# Design review: a nanobody against a bacterial UPF0033 domain-containing protein

Target sequence (UPF0033 domain-containing protein, possibly a single domain of it): MVWNSDSHYSNTSSGNNATGHDLECDLRGLRCPMNWVRAKVWLETLPAGSVVRLRLDDARGARELPRAAEAEGYAVLDVVHDAKANEWQILLEK

Starting nanobody sequence: QVQLVESGGGVVQAGGSLRLSCAASGSTDSIVIMAWYRQAPGNVRRLVAAIILKDGEKNYEDSVRGRFTISRDNAENTVSLQMNSLKPEDTAIYYCNVTLFDARRYTIYDSWGQGTQVTVSS

Folding the sequences together gives this model.
């Protein structure tokens, strides 16, 4: 299960050391509050300025997690609902 | 590389108390969250309580708040769940869970115990 998410436009495409743009945390299967708790612990390990994507399948989490992230000082860049994949994606900047 | 050993489950009458314990061993330096989950028959596994190791922040599922207390023994990498005022609806298999950080991949992953049965009779 453990892996780093990589971007389609990274110059190093095989890793994210120099780019850091497509970090992803899979939170599907988790309900509030654990989806935010897990996201927060992960985000705290990342460098400032990291742009990350959170994947959720909990509708309450999709509403509440952006608010919790803003309260902690993260910028919420986008919230996307992919109904076909039955998930939400939240784009954050640390 | 983390092994979890759970103990403390059993049968108890409503209103009673139990204390669950879970000892983590192996490569425990990567653990960032210790938690208890439970699964009643026919239901999905749900969080009961979690503790964040860095600052000791505790999180509880609403139905157990005020009745259950999660605690951690730093020296032993042991997490416990004190369960008071037990109700029949607390009947479930309780699982110890740890969340680990992989610094090489900047990812998090889980390790699970085998589960311990808690049965609350009315």
């Amino acid at each position: 299960m453990v892996w780093n998410s990589d971007s389609h436009y990274s110059n190093t495409s095989s890793g994210n050391n120099a780019t850091g743009h497509d970090l992803e945390c899979d939170l599907r299967g988790l309900r509030c509050p654990m989806n935010w708790v897990r996201a927060k612990v992960w985000l705290e390990t990342l460098p400032a300025g990291s742009v990350v994507r959170l994947r959720l399948d909990d509708a309450r989490g999709a509403r509440e997690l952006p608010r919790a992230a803003e309260a902690e000082g993260y910028a919420v860049l986008d919230v996307v609902h992919d109904a076909k994949a039955n998930e939400w994606q939240i784009l954050l900047e640390k | 590389q983390v092994q979890l050993v759970e103990s403390g489950g059993g049968v108890v009458q409503a209103g009673g108390s139990l204390r669950l314990s879970c000892a983590a061993s192996g490569s425990t330096d990567s653990i960032v969250i210790m938690a208890w989950y439970r699964q009643a028959p026919g239901n999905v596994r749900r969080l009961v309580a979690a503790i964040i190791l860095k600052d000791g922040e505790k999180n509880y599922e609403d139905s157990v708040r005020g009745r259950f207390t999660i605690s951690r023994d730093n020296a032993e990498n042991t997490v416990s769940l004190q369960m008071n005022s037990l109700k029949p609806e607390d009947t479930a298999i309780y699982y110890c869970n740890v969340t680990l950080f992989d610094a090489r991949r900047y990812t998090i992953y889980d390790s699970w115990g085998q589960g311990t049965q808690v049965t609350v009779s009315s």

Residues are numbered sequentially along each chain, not by an antibody scheme. Every structure and binding outcome here is computed, and none has been measured.

## The site

The site is largely helical. The target presents the hydrophobic side chains of P33, M34, V37, V41 and W42 among the charged or polar R38, K40, E44 and T45. Its loop residues R31 and L46 and its strand residue L23 complete the surface.

In the starting nanobody, V32 and I33 of CDR1 and I52 of CDR2 gather around target V41. Binder I33, L47 and A50 lie against target M34, while binder R46 sits near the like charge of target R31. In CDR3, F101 meets target T45, and Y106 and I108 engage the region around target W42. Salt bridges join binder E57 to target K40 and binder D110 to target R38.

## CDR2 and the target's valines

Trial 1 makes the edits I52->V/K58->A in CDR2. Taken together, they appear to favor binding in the prediction, and the variant becomes the current lead. I52 rests against target V37 and V41, whereas valine, a carbon smaller, only grazes them. Position 58 has no consistent contact as either lysine or alanine. The pose shifts, and binder E57 loses its salt bridge to target K40. These thinner contacts do not explain the gain, and neither edit can be credited separately.

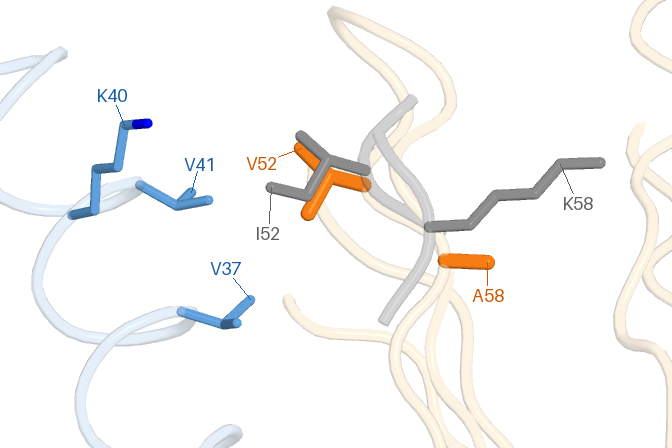
I52->V/K58->A near target V37, K40 and V41, with old side chains in gray, new ones in orange and target residues in blue. Dashes in these pictures mark polar contacts in a single prediction; the text goes by what most predictions agree on, which may be fewer bonds.

## CDR3 and the surroundings of target W42

Trial 2 is T107->S in CDR3. The variant is predicted to bind the target far worse and is dropped. Threonine only brushes target W42, yet with serine the nanobody has no reliable placement. So faint a contact does not account for so large a loss.

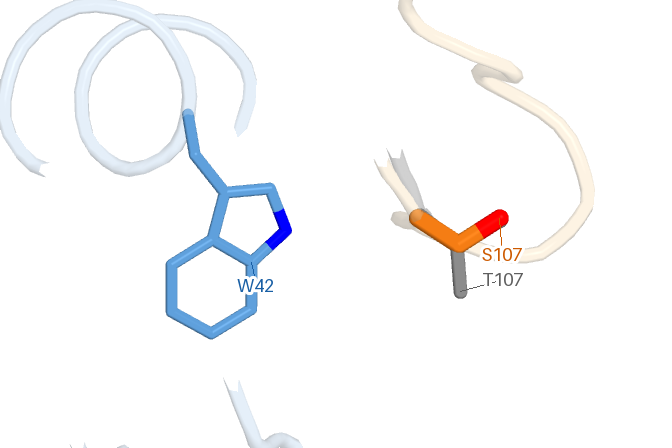
T107->S beside target W42, with the variant laid onto the earlier design's pose.

Trial 3 is Y106->A. Benchmarked against the current lead, the variant ranks lower for predicted binding, so tyrosine stays. Y106 lies against target H21, L46 and P47 and makes a backbone hydrogen bond to target W42. Alanine keeps only a light touch on that tryptophan, and the pose shifts, bringing binder I33 onto target V37. Since alanine has the same backbone atoms, the lost bond suggests that the larger side chain helps hold the loop in position.

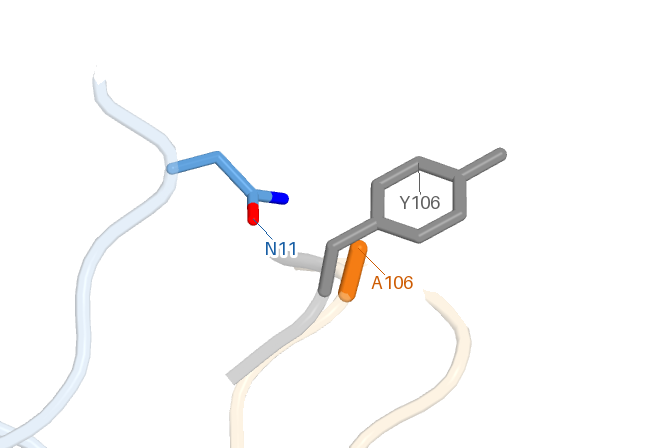
Y106->A with target N11 drawn and the old binder laid onto the new pose.

Trial 4 combines CDR1 and CDR3 edits, I33->T/T107->K. What the pair does is sharply reduce predicted binding, and neither edit is kept. Beforehand, I33 covers target M34 and V41 while T107 skims target W42. Afterward, no dependable pose emerges. A polar hydroxyl may suit that hydrophobic patch poorly, and lysine adds length and charge to CDR3, but their effects cannot be separated.

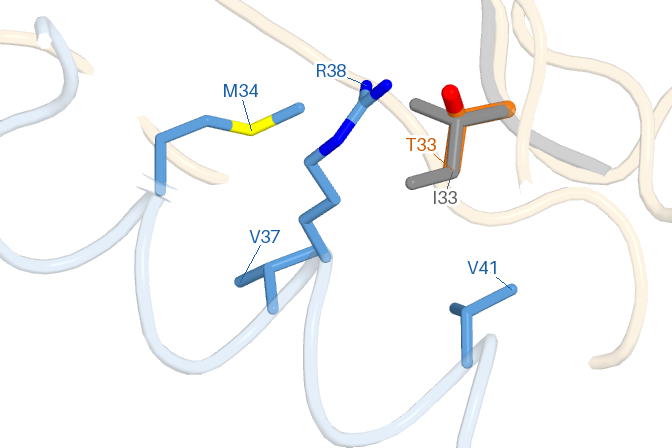
I33->T among target M34, V37, R38 and V41, with the variant laid onto the earlier design's pose.

Trial 5 is I108->L. Its predicted effect is that binding gets stronger, and L108 joins the current lead. Isoleucine contacts target C25, R38 and W42, and leucine retains the arginine and tryptophan. The two isomers differ in where they branch, so leucine may fit better against the indole ring and the arginine's aliphatic stem. That is an inference, as no new contact appears.

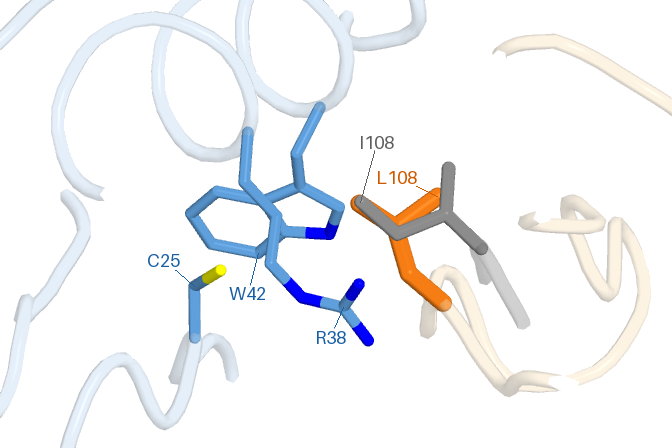
I108->L beside target C25, R38 and W42.

Trial 6 is R104->Y/Y106->W, both in CDR3. Taken as a pair, the edits appear to disfavor binding in the model and are set aside. Position 104 makes no lasting contact before or after. Y106 hydrogen-bonds through its backbone to target W42 and leans on target L46, whereas W106 lies against target C32, R60 and E64 in a different pose. The bulkier ring may fit the original location poorly, although the edit at 104 could also contribute.

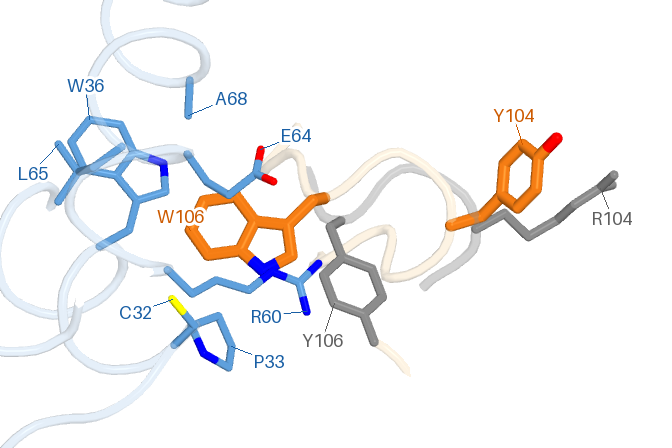
R104->Y/Y106->W with target C32, P33, W36, R60, E64, L65 and A68, the old binder laid onto the new pose.

Trial 7 is Y106->R. The variant is predicted to bind the target better and becomes the current lead. Arginine preserves the backbone hydrogen bond to target W42 and the contact with target L46, and it adds a hydrogen bond to the backbone of target T45. The salt bridge from binder E57 to target K40 also returns. Arginine's long stem plausibly supplies the packing that alanine lacks, while its tip can donate a hydrogen bond to a carbonyl exposed at the end of the helix.

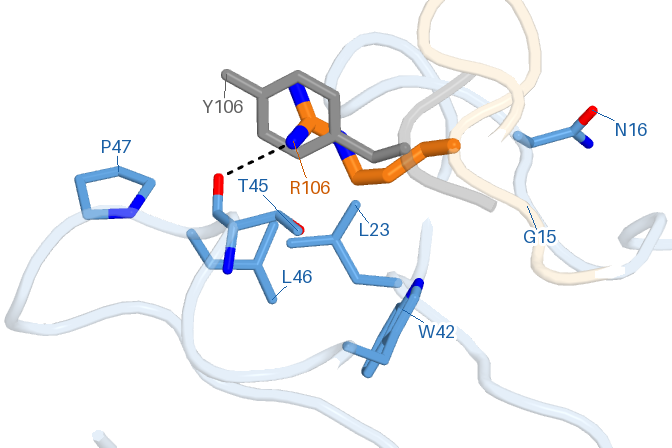
Y106->R with target G15, N16, L23, W42, T45, L46 and P47.

Trial 8 is Y109->K. Set against the current lead, the variant ranks about equally for predicted binding and is not adopted. Tyrosine has no stable contact, and lysine just reaches target R38. Elsewhere, binder I33 gains contact with target R38, and binder R106 with target W42. These additions bring no clear benefit, and position 109 seems peripheral enough to tolerate a positive charge.

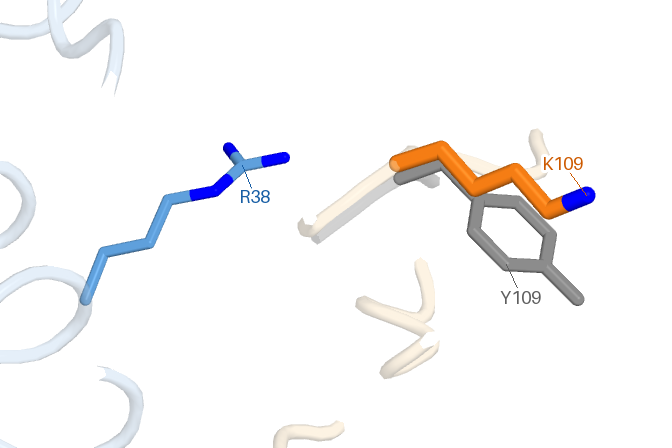
Y109->K near target R38.

## CDR1, CDR2 and the hydrophobic face of the helix

Trial 9 is V32->Y/A35->L in CDR1. In the prediction, what these edits do is cut binding severely, so the current lead stands. V32 sits against target V41 and A35 is in marginal contact with target M34, but the variant cannot be placed with confidence. Both edits add bulk, which might crowd the interface or disturb the nanobody's own packing. Either could be responsible.

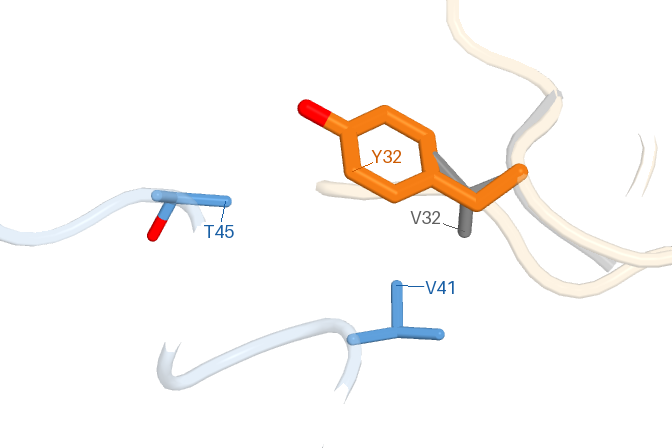
V32->Y near target V41 and T45, with the variant laid onto the earlier design's pose.

Trial 10 is I33->V. The expected effect is that binding gets weaker, and isoleucine is retained. In the current lead I33 bears on target V41, while valine contacts both target V37 and V41. The added neighbor does not explain the decline, though the smaller side chain may fill the space against the helix less snugly.

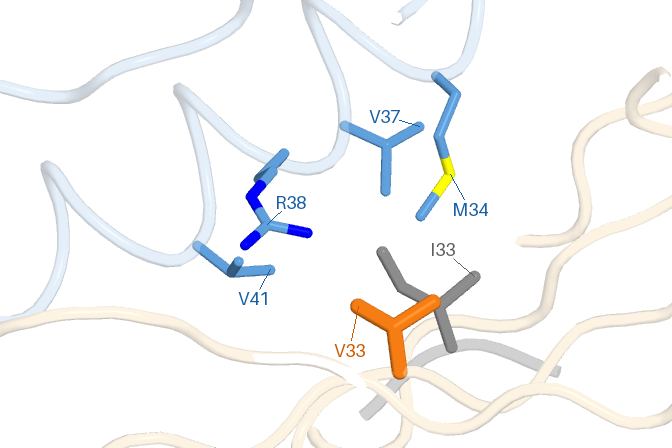
I33->V facing target M34, V37, R38 and V41.

Trial 11 is N59->I in CDR2. Taken on its own, the edit appears binding-neutral in the model and is not carried forward. Asparagine lightly touches target P33 and V37, and isoleucine settles more firmly against both. A hydrophobic side chain suits these partners chemically, but closer packing here seems to add little.

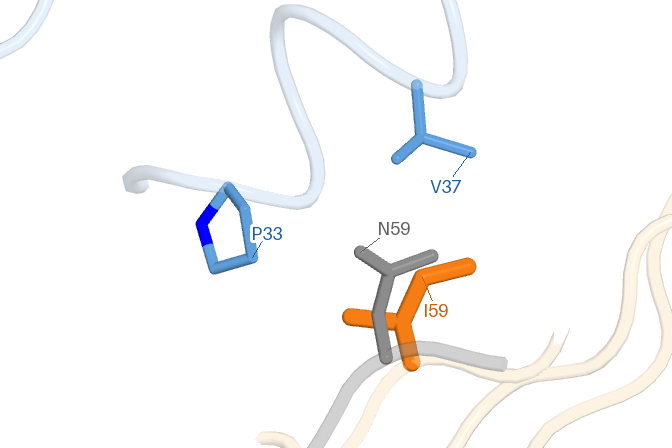
N59->I beside target P33 and V37.

Trial 12 is I33->L. The variant is predicted to bind the target worse, and I33 stays. Leucine trades the contact with target V41 for target M34 and V37 as the pose shifts. With valine also falling short, the position seems to prefer isoleucine's combination of length and branching next to the backbone. Each substitute offers only one of those features.

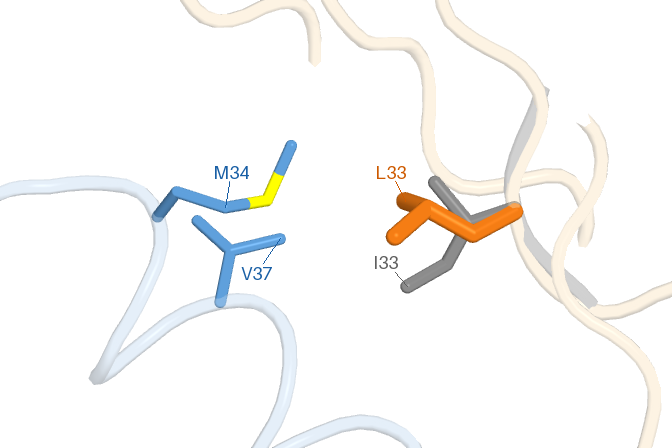
I33->L near target M34 and V37, with the old binder laid onto the new pose.

Trial 13 is V32->I. Compared with the current lead, the variant ranks lower for predicted binding and is discarded. Both side chains rest on target V41, and binder N59 gains packing against target P33, so the contacts leave the loss unexplained. Valine may already fill the available room.

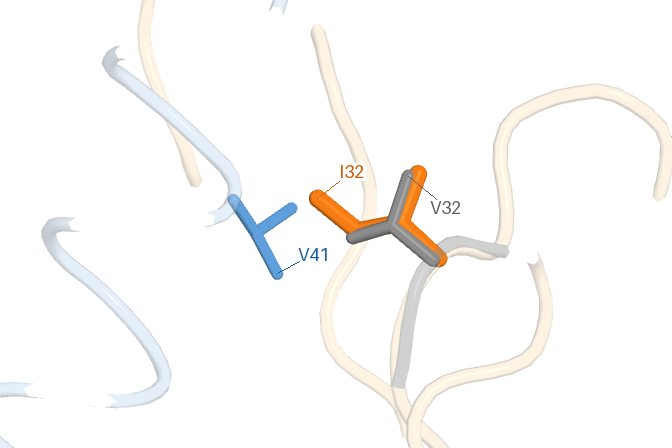
V32->I against target V41.

## CDR3 along target R38 and W42

Trial 14 applies T107->S to a current lead that now carries R106 and L108. What the edit does here is leave predicted binding about as it was, and threonine remains. T107 has no persistent contact, and serine only grazes target W42. The same edit is heavily penalized in trial 2, so its effect may depend on the neighboring residues, or that earlier result may partly reflect uncertainty in placing the nanobody.

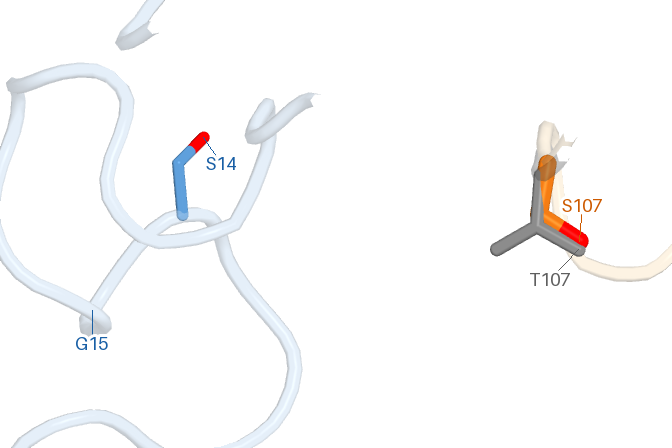
T107->S with target S14 and G15.

Trial 15 is L108->V. The computed effect is that binding gets much weaker, so leucine is kept. L108 spans target R38 and W42, whereas the shorter valine reaches only the arginine. Binder V52 also loses the packing it has on target V41 in the current lead, and binder R106 loses its hydrogen bond to the backbone of target T45. Reaching the tryptophan from position 108 therefore seems to help seat the wider interface.

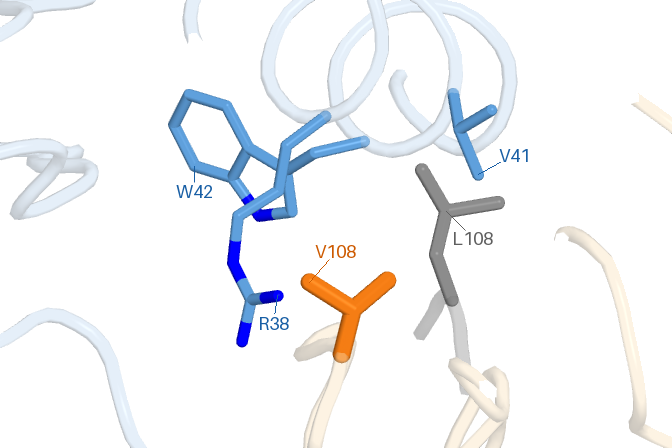
L108->V with target R38, V41 and W42.

Trial 16 is R105->T. On its own, the edit appears neutral for predicted binding, and the current lead is unchanged. Neither residue holds a regular contact with the target. This side chain probably faces solvent, which would explain why losing its length and charge matters so little.

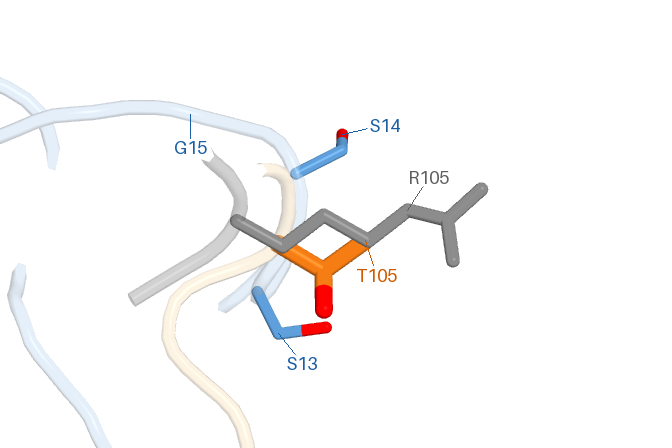
R105->T with target S13, S14 and G15.

Trial 17 is T107->I. The variant is predicted to bind the target about as well and is not taken up. Neither threonine nor isoleucine engages the target consistently, although binder N59 gains contact with target V37. Together with trial 14, this suggests that the current lead needs neither the hydroxyl nor the exact size of threonine at 107.

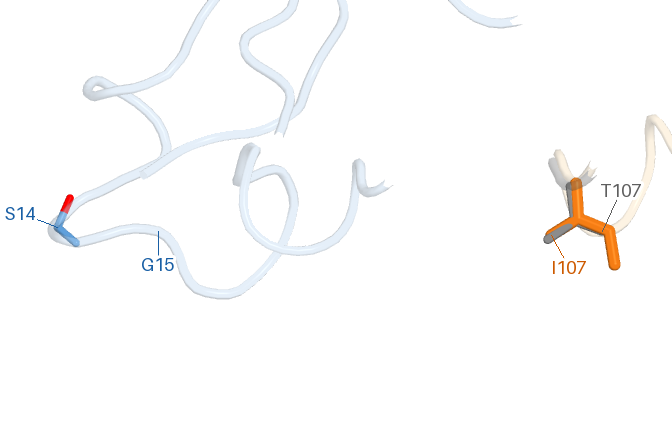
T107->I with target S14 and G15.

Trial 18 is L108->R. Benchmarked against the current lead, the variant ranks far lower for predicted binding and is rejected. Leucine nestles against target R38 and W42, while arginine yields no trustworthy pose. A likely reason is that it brings a long, positively charged side chain up against the target's own arginine, where a compact hydrocarbon fits.

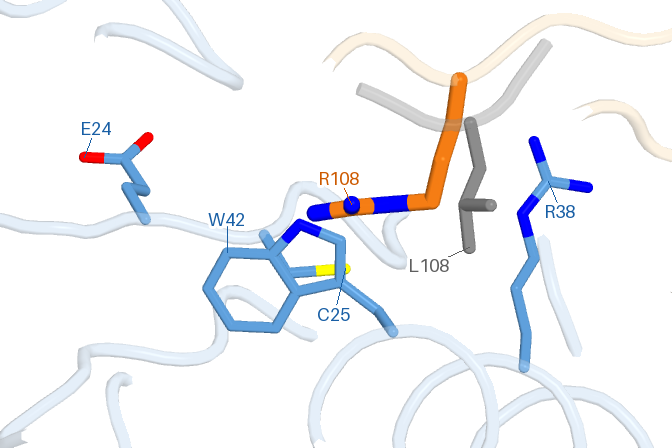
L108->R near target E24, C25, R38 and W42, with the variant laid onto the earlier design's pose.

## The whole interface

The best design overall is the one from trial 7, which carries I52->V/K58->A/Y106->R/I108->L. It ranks far above the starting nanobody for predicted binding, and its modelled interface is moderately confident.

Final nanobody sequence: QVQLVESGGGVVQAGGSLRLSCAASGSTDSIVIMAWYRQAPGNVRRLVAAIVLKDGEANYEDSVRGRFTISRDNAENTVSLQMNSLKPEDTAIYYCNVTLFDARRRTLYDSWGQGTQVTVSS

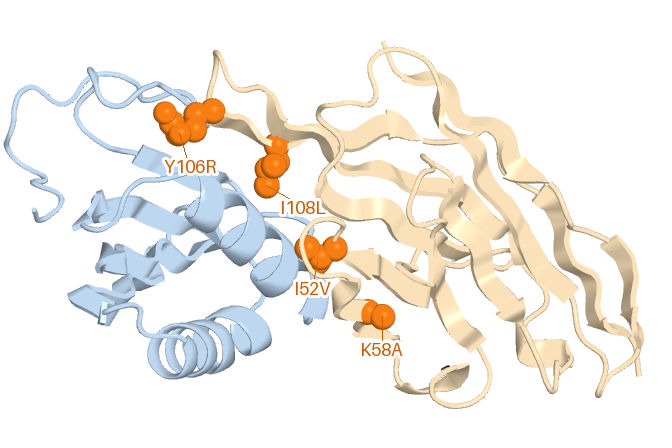
The whole final complex, with the target in pale blue, the binder in pale orange and side chains that differ from the start as orange spheres.

The predictions favor a binder whose CDR3 grips the target around W42. At binder position 108 they prefer leucine, lying against target R38 and W42. Isoleucine does less well, and the shorter valine and charged arginine do far worse. At 106 they prefer arginine, which combines packing on target L46 with hydrogen bonds to target W42 and T45. Tyrosine is serviceable there, and alanine falls below it.

Against target V41, the predictions favor closely fitted, branched hydrophobic residues, namely binder V32 and I33, where even conservative swaps lose ground. Binder V52 joins this patch, though its benefit is seen only together with A58. The final model also keeps binder L47 on target P33 and M34, binder F101 on target T45, and the salt bridges from binder E57 and D110 to target K40 and R38, respectively. No trial edits those four binder positions, or binder R46, which remains near the like charge of target R31.

Binder positions 59, 105, 107 and 109 tolerate the single edits tried on the best design, without a predicted gain. The predictions argue against shrinking 106 or 108, placing a positive charge at 108, and reshaping 32 or 33. They also disfavor I33->T/T107->K, R104->Y/Y106->W and V32->Y/A35->L, each judged only as a pair.